Scientist: The target is a putative oxidoreductase from Streptomyces, possibly just one domain. Its sequence is: MPARPPSFPPGSRAPCVFAPLAHLGWSACWLGTAAGALSRTLRLLRSPEERRRRDLKSELLLTRLSRARQRIDTVQAMLSHATGVYVSLPDRERGGAPWQLLVNALKVTASEQCPAAVDELIELVGLRHGYLRHQPLGLERALRDLRSASLNYGNDRLHLANGSLSLLDQETTLA

The starting design is a 71-residue minibinder: DDDDDEIEEIIEFIRRNRKGIKYFFWVLIVIVKHVDKERKEEVIEALFAALLQFLIPLIERFIEDLEDDDD

Backbone model:
């Protein structure tokens, strides 16, 4: 069963401090793990044995590689922006709606895009070499690491919070 | 032999996730450098709690292996 978020005493500032910081920290971990998986896959594809295979230039392989990279780049850009926004805000504004919308969206996006990027890599390598050849890259273990960690905190609850905040923001204020 | 397998699992987990740990510390350093001194301890505690939650699946696998060895 997934772990429940920690409870804090009444009047504590811990829920408004810990949850957004946890979203930044988790997203950083997930991003790096997915980027590492991409790097290991690229080293395999660029090995001498693989460079002699003509299907390195196939449209399907290049499209899957591009999609995996795009997912990772999207999370990296969002993490970088969210971290910059956090350090730019005074403490009083770190509870405001534009910041909450951004940091919740980062966690949801990273938790979905990082495992999806590794999934693309598994399909790319598995279709090309079969299951046994991608095992030394550790791709399925990386996927399990990402899915186990990223699903411990409910994305549905974050979507409800962001939907409610969006309803109140007719001007679409962006952080 | 069982101890060697457990150590190898830990080493492989860390190797697989080393870029994740690197980006985590980048976030930690950036934030700690830019928050007030009175907030630094809260930031450090919150971010390391998140890191520990990321590591929980490794810890649980280690505990399960110890329970199997007790038979």
């Amino acid at each position: 069963m997934p772990a429940r978020p920690p409870s804090f005493p009444p009047g504590s500032r811990a829920p408004c401090v810990f949850a957004p910081l946890a979203h930044l920290g988790w997203s950083a971990c997930w991003l790096g793990t997915a980027a590492g998986a991409l790097s290991r896959t690229l080293r395999l594809l660029r090995s001498p044995e693989e460079r002699r295979r003509r299907d390195l230039k196939s449209e399907l392989l290049l499209t899957r590689l591009s999609r995996a990279r795009q997912r990772i780049d999207t999370v990296q850009a969002m993490l970088s922006h969210a971290t910059g926004v956090y350090v730019s805000l005074p403490d009083r504004e770190r509870g405001g709606a534009p910041w909450q919308l951004l940091v919740n969206a980062l966690k949801v996006t990273a938790s979905e895009q990082c495992p999806a990027a590794v999934d693309e890599l598994i399909e790319l390598v598995g279709l090309r070499h079969g299951y046994l050849r991608h095992q030394p890259l550790g791709l399925e273990r990386a996927l399990r690491d990402l899915r186990s960690a990223s699903l411990n905190y409910g994305n549905d609850r974050l979507h409800l919070a962001n939907g409610s905040l969006s309803l109140l923001d007719q001007e679409t204020t962006l952080a | 032999d069982d101890d060697d397998d457990e150590i190898e699992e830990i080493i492989e987990f860390i190797r697989r996730n080393r870029k994740g740990i690197k980006y985590f510390f980048w976030v930690l350093i950036v934030i700690v450098k830019h928050v007030d001194k009175e907030r630094k301890e809260e930031v450090i505690e919150a971010l390391f709690a998140a890191l520990l939650q990321f590591l929980i699946p490794l810890i649980e696998r280690f505990i399960e292996d110890l329970e199997d060895d007790d038979d």

Where does it sit?

Colleague: Its two helices cover a mostly helical site. The target offers a largely nonpolar stretch from Phe18 to Gly36, a neighboring patch from Leu79 to Val87, and charges at Asp91, Arg141, Arg144 and Asp145. Every structure and outcome here comes from computation, not measurement.

Scientist: With that design as the template, what happens with isoleucine in place of Tyr23, tryptophan in place of Val27 and arginine in place of Ala46?

Colleague: Computed binding goes down sharply, and no reliable placement emerges. The original residues meet the target's Ala28, Leu31, Gly32, Leu79, Phe18 and Leu21. Added bulk or charge may disrupt that nonpolar fit.

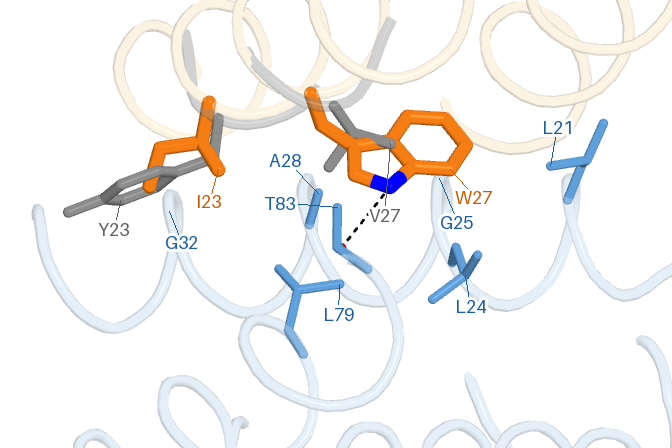
Tryptophan in place of Val27 and isoleucine in place of Tyr23 near target Ala28 and Leu79, with old side chains gray, new ones orange and target residues blue. The close-ups each come from a single predicted structure, whose polar contacts are dashed; the text goes by what most predictions agree on, which may be fewer bonds.

Scientist: And isoleucine in place of His34, tryptophan in place of Arg39 and leucine in place of Ala50?

Colleague: This mutant is predicted to diminish binding severely, leaving its position uncertain. The template's residues contact the target's Val87, Asp91, and Ala22 and Trp26, respectively. Crowding is plausible, but no change can be singled out.

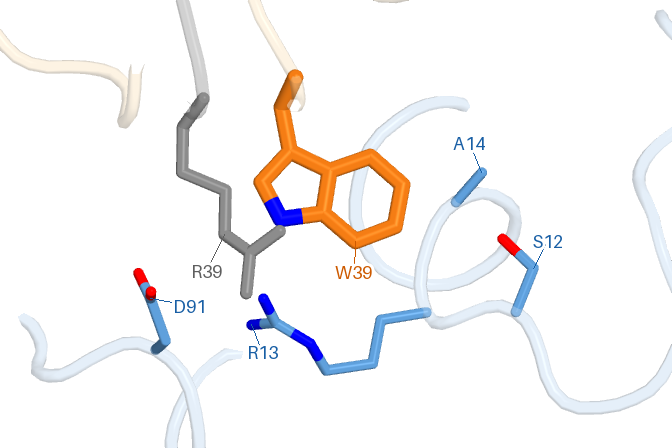
Tryptophan in place of Arg39, near target Arg13 and Asp91.

Scientist: What about phenylalanine in place of His34, tryptophan in place of Phe54 and glutamate in place of Asp65?

Colleague: Computed binding goes up, and this mutant becomes the template. Phe34 keeps the contact with target Val87, using a greasier ring. Trp54 holds target Cys29 and trades Trp30 for Ala149. Where Asp65 had no lasting partner, the longer Glu65 forms salt bridges with target Arg141 and Arg144. Any of these could contribute.

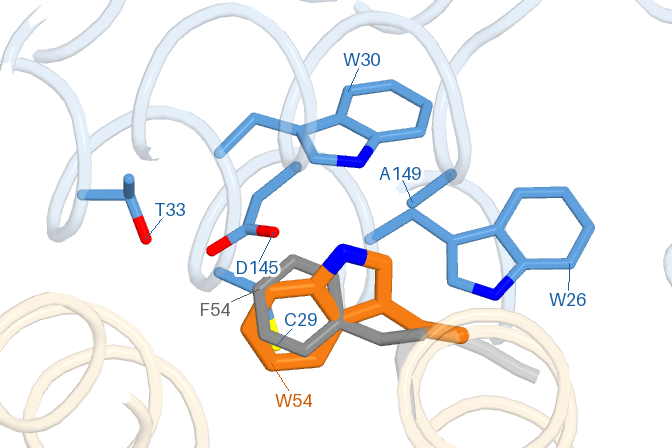
Tryptophan in place of Phe54, near target Cys29, Trp30 and Ala149.

Scientist: How do aspartate in place of Arg16, threonine in place of Gly20 and phenylalanine in place of Gln53 fare?

Colleague: Computed binding holds about level, so the template stays. Asp16 pairs with target Arg40, replacing a salt bridge to Asp145. Thr20 hydrogen-bonds to target Thr33, and Phe53 still leans on target Trp26. Binder Glu9 loses target Arg141, so gains and losses may cancel.

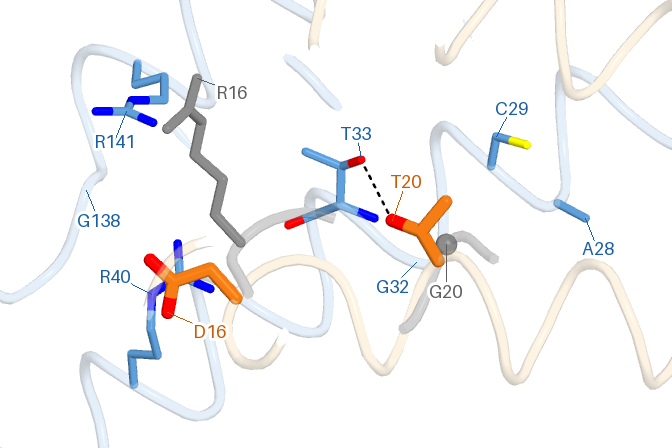
Aspartate in place of Arg16 and threonine in place of Gly20, near target Arg40 and Thr33.

Scientist: Take tyrosine in place of Arg16, phenylalanine in place of Val43 and tyrosine in place of Leu47.

Colleague: Together they are predicted to diminish binding greatly. Tyr16 gives up the salt bridge to target Asp145. Phe43 adds target Tyr86, while Tyr47 moves from target Leu21 to Leu24 and Gly25. The rings may prop the surfaces apart, since binder Trp26 loses target Thr83.

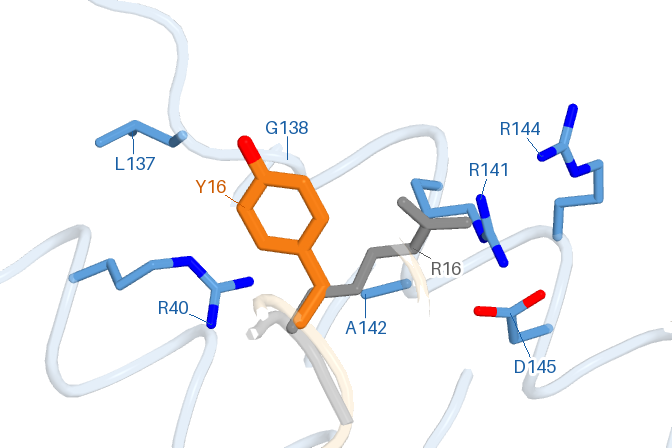
Tyrosine in place of Arg16, near target Arg40, Gly138 and Arg141.

Scientist: What comes of glutamate in place of Asp4 and alanine in place of Gly20?

Colleague: The pair is predicted to boost binding, and both changes enter the template. Gly20 only grazed the target, whereas alanine's methyl group rests on its Cys29 and Gly32. Alanine also favors a helix. Position 4 has no persistent contact either way, so Ala20 is the likelier cause, though it isn't isolated.

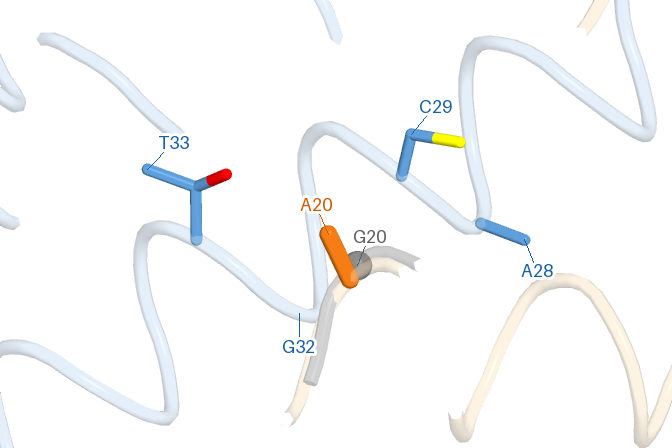
Alanine in place of Gly20, near target Cys29 and Gly32.

Scientist: Suppose we have aspartate in place of Ala20, arginine in place of Glu42 and lysine in place of Arg61.

Colleague: Computed binding goes down steeply, with no trustworthy arrangement. Glu42 only skimmed target Val17, but Arg61 engaged target Asp145 and Ser148. Lysine may not reproduce that, and burying aspartate's charge against target Cys29 and Gly32 is probably costly.

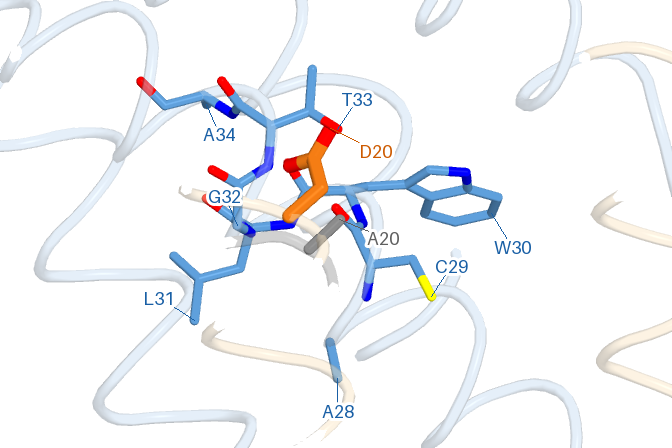
Aspartate in place of Ala20, overlaid on the template's pose near target Cys29 and Gly32.

Scientist: And threonine in place of Ala20 with leucine in place of Ala50?

Colleague: Computed binding goes down, and the binder shifts. Thr20 exchanges target Gly32 for hydrogen bonds to Thr33. Leu50 gains target Phe18 but loses alanine's packing and backbone hydrogen bond with target Trp26. Threonine appeared earlier in a neutral mutant, so leucine's bulk is the stronger suspect.

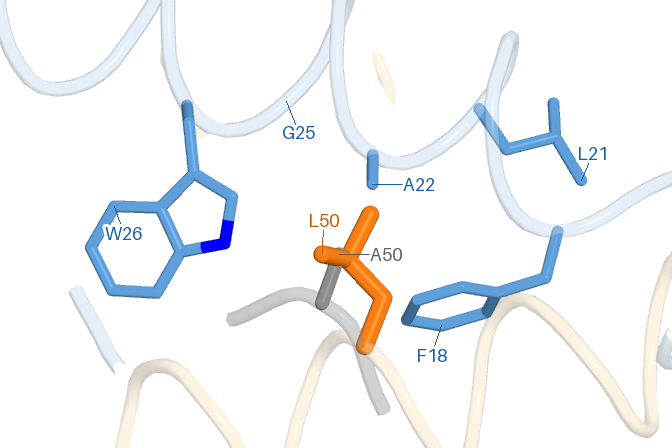
Leucine in place of Ala50, near target Phe18, Ala22 and Trp26.

Scientist: What about leucine in place of Ala20 and histidine in place of Ala50?

Colleague: Those are predicted to diminish binding markedly, again displacing the binder. Leu20 loses target Cys29. His50 hydrogen-bonds to the backbone of target Phe18 but leaves target Trp26. Both positions face small target residues at close range and may lack room.

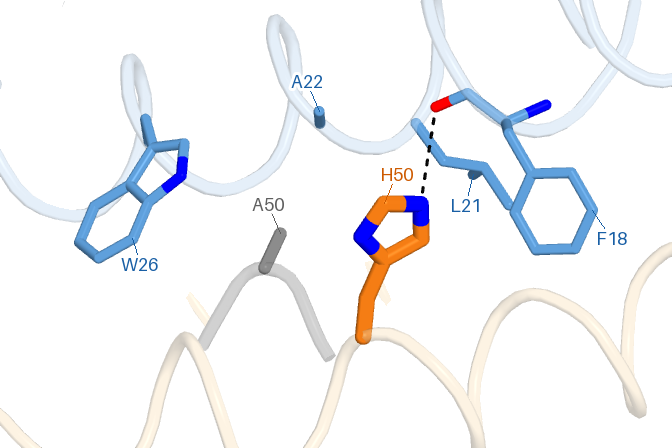
Histidine in place of Ala50, near target Phe18, Ala22 and Trp26.

Scientist: How about glycine in place of Lys19, tyrosine in place of Ala46 and glutamine in place of Trp54?

Colleague: Computed binding goes down a long way. Gly19 loses lysine's packing along target Gly32, Ala35 and Gly36. Tyr46 adds target Ala14 and Val17, and Gln54 trades target Cys29 for Trp26 and Trp30. These new contacts apparently cannot offset the lost packing, and glycine may loosen the helix.

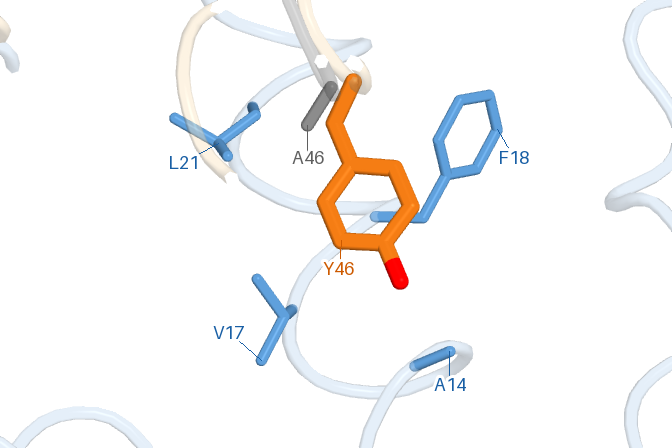
Tyrosine in place of Ala46, near target Ala14, Val17, Phe18 and Leu21.

Scientist: Consider glutamine in place of Leu51, methionine in place of Arg61 and leucine in place of Glu65.

Colleague: The mutant is predicted to diminish binding heavily. None of the new residues keeps hold of the target. Leu51 merely brushed its Cys29, so the larger loss is probably the charged network that Arg61 and Glu65 made with target Asp145, Arg141 and Arg144.

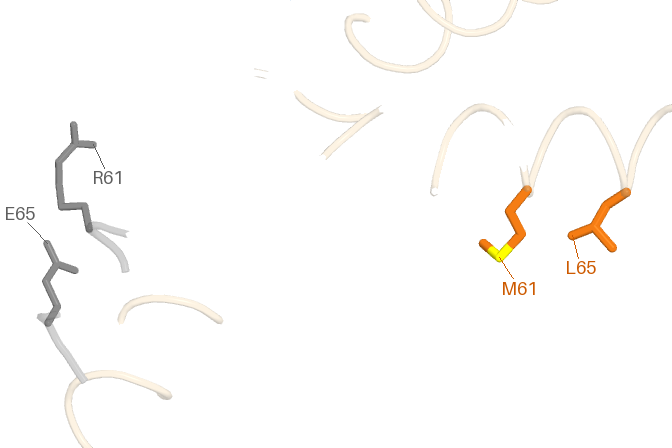
Methionine in place of Arg61 and leucine in place of Glu65, with the old binder overlaid on the new pose and no target residue close enough to draw.

Scientist: What follows from proline in place of Ala20, glutamine in place of Arg39 and aspartate in place of Glu65?

Colleague: Computed binding hardly moves, and the template stands. Pro20 keeps target Cys29 and Gly32 and adds Thr33, so its compact ring seems to fit, although proline often strains helices. Gln39 replaces the salt bridge to target Asp91 with a hydrogen bond. Asp65 retains target Arg144 but not Arg141.

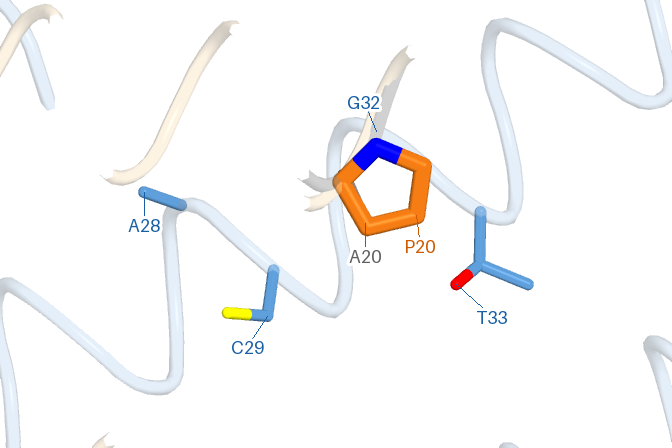
Proline in place of Ala20, near target Cys29, Gly32 and Thr33.

Scientist: And valine in place of Ala20 with tyrosine in place of Trp54?

Colleague: No real change in binding is predicted, so neither is kept. Val20 adds target Thr33 to alanine's contacts. Tyr54 preserves aromatic packing on target Cys29, reaches Trp30 and Ala149, and hydrogen-bonds to Thr33. Binder Tyr23 and Phe24 lose some packing, perhaps offsetting this.

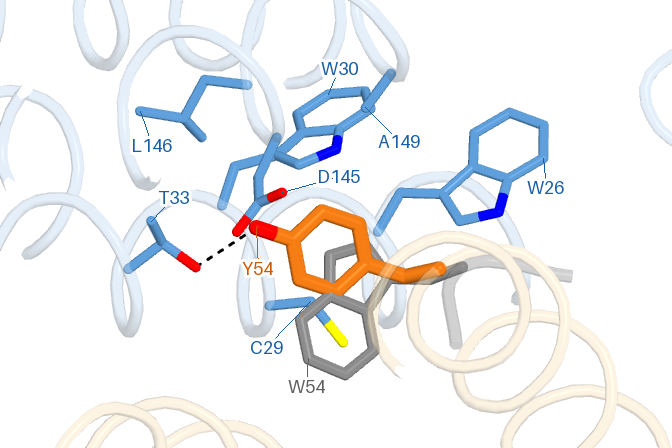
Tyrosine in place of Trp54, near target Cys29, Trp30, Thr33 and Ala149.

Scientist: What do serine in place of Lys19 and alanine in place of Leu51 do?

Colleague: Computed binding goes down. Ser19 hydrogen-bonds to the backbone of target Gly32 but no longer reaches Ala35 or Gly36, and Ala51 loses leucine's faint touch on target Cys29. Lysine's long hydrocarbon stem may be useful packing material, though Leu51 could also support the binder's fold.

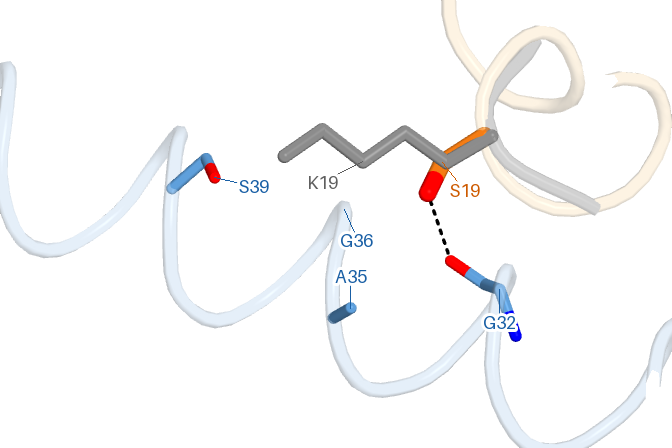
Serine in place of Lys19, near target Gly32, Ala35 and Gly36.

Scientist: How does aspartate in place of Arg39 do with serine in place of Gln53?

Colleague: Computed binding is essentially unchanged, as is the template. Ser53 hydrogen-bonds to target Trp26 instead of packing on it. Asp39 turns the salt bridge with target Asp91 into a meeting of like charges. The contacts don't explain that tolerance, though solvent may screen the repulsion.

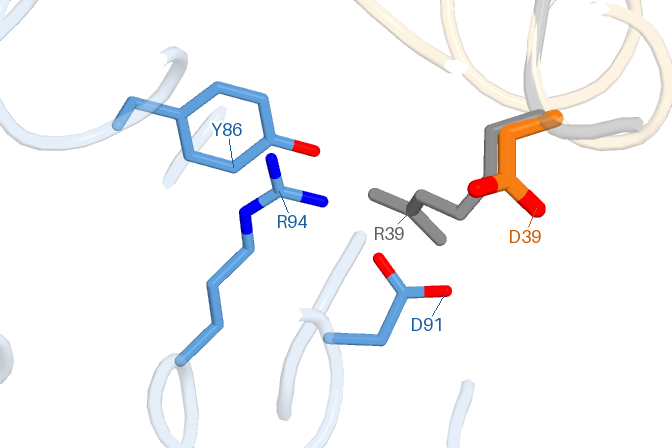
Aspartate in place of Arg39, near target Tyr86, Asp91 and Arg94.

Scientist: Take lysine in place of Arg39, threonine in place of Val43 and lysine in place of Glu65.

Colleague: Predicted binding stays about the same, so these aren't adopted. Lys39 retains the salt bridge to target Asp91, and Thr43 settles on target Leu21, which valine only grazed. Lys65 loses glutamate's salt bridges and lies against target Arg141 despite their like charges, suggesting those bridges are dispensable.

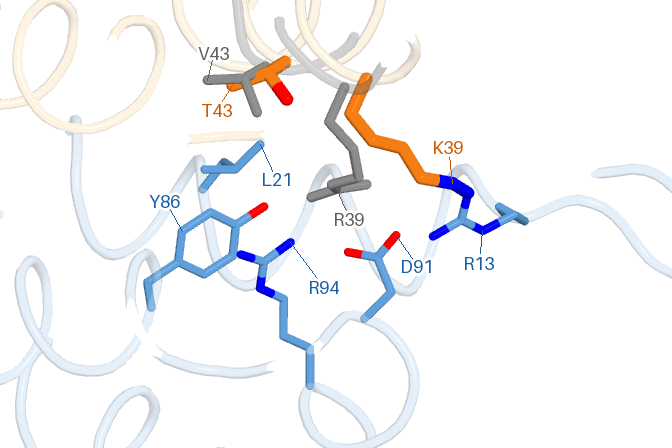
Lysine in place of Arg39 and threonine in place of Val43, near target Asp91 and Leu21.

Scientist: And glutamate in place of Arg16 with glutamine in place of Arg39?

Colleague: Computed binding remains level, and the template is retained. Glu16 gives up target Asp145 and pairs with target Arg141, which binder Glu9 releases. Gln39 hydrogen-bonds to target Asp91 and Arg94 instead of forming a salt bridge. Both look like even exchanges.

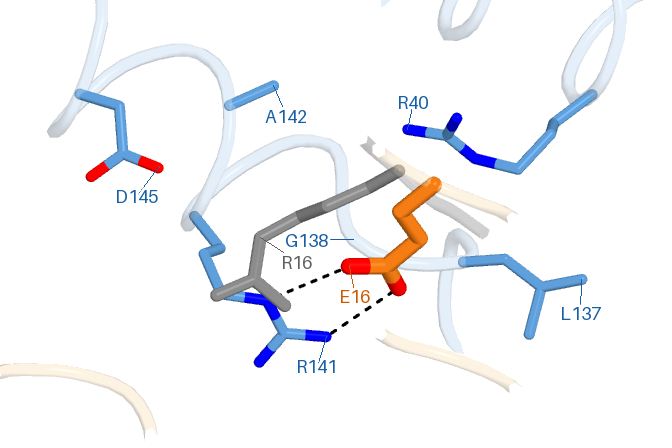
Glutamate in place of Arg16, near target Arg40, Arg141 and Asp145.

Scientist: Which design comes out best overall?

Colleague: The template carrying Glu4, Ala20, Phe34, Trp54 and Glu65. Its modelled interface is confident, and its computed binding is far above the starting design's. Its sequence is: DDDEDEIEEIIEFIRRNRKAIKYFFWVLIVIVKFVDKERKEEVIEALFAALLQWLIPLIERFIEELEDDDD

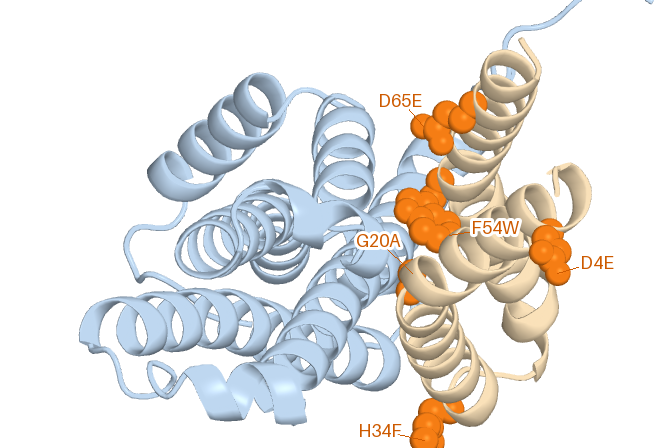
The final complex, with the target pale blue, the binder pale orange and side chains differing from the start as orange spheres.

Scientist: So what does this target want from a binder?

Colleague: The predictions favor a close, mostly nonpolar fit, though combined changes leave individual roles uncertain. The binder's Tyr23 and Phe24 cover the target from Gly25 to Gly32, while its Trp26, Val27, Val30, Ile31 and Phe34 cover the patch from Leu79 to Val87. Position 20 suits a compact, uncharged residue such as alanine, and positions 46 and 50 favor alanine too. Position 54 suits an aromatic ring, and position 19 a long side chain like lysine.

Among the binder's charges, Arg61 facing target Asp145 looks most worth keeping, while positions 16, 39 and 65 accept varied polar residues. The predictions disfavor aspartate or leucine at 20, bulk at 46 and 50, large rings at 43 and 47 together, shortening Lys19, and making both 61 and 65 nonpolar.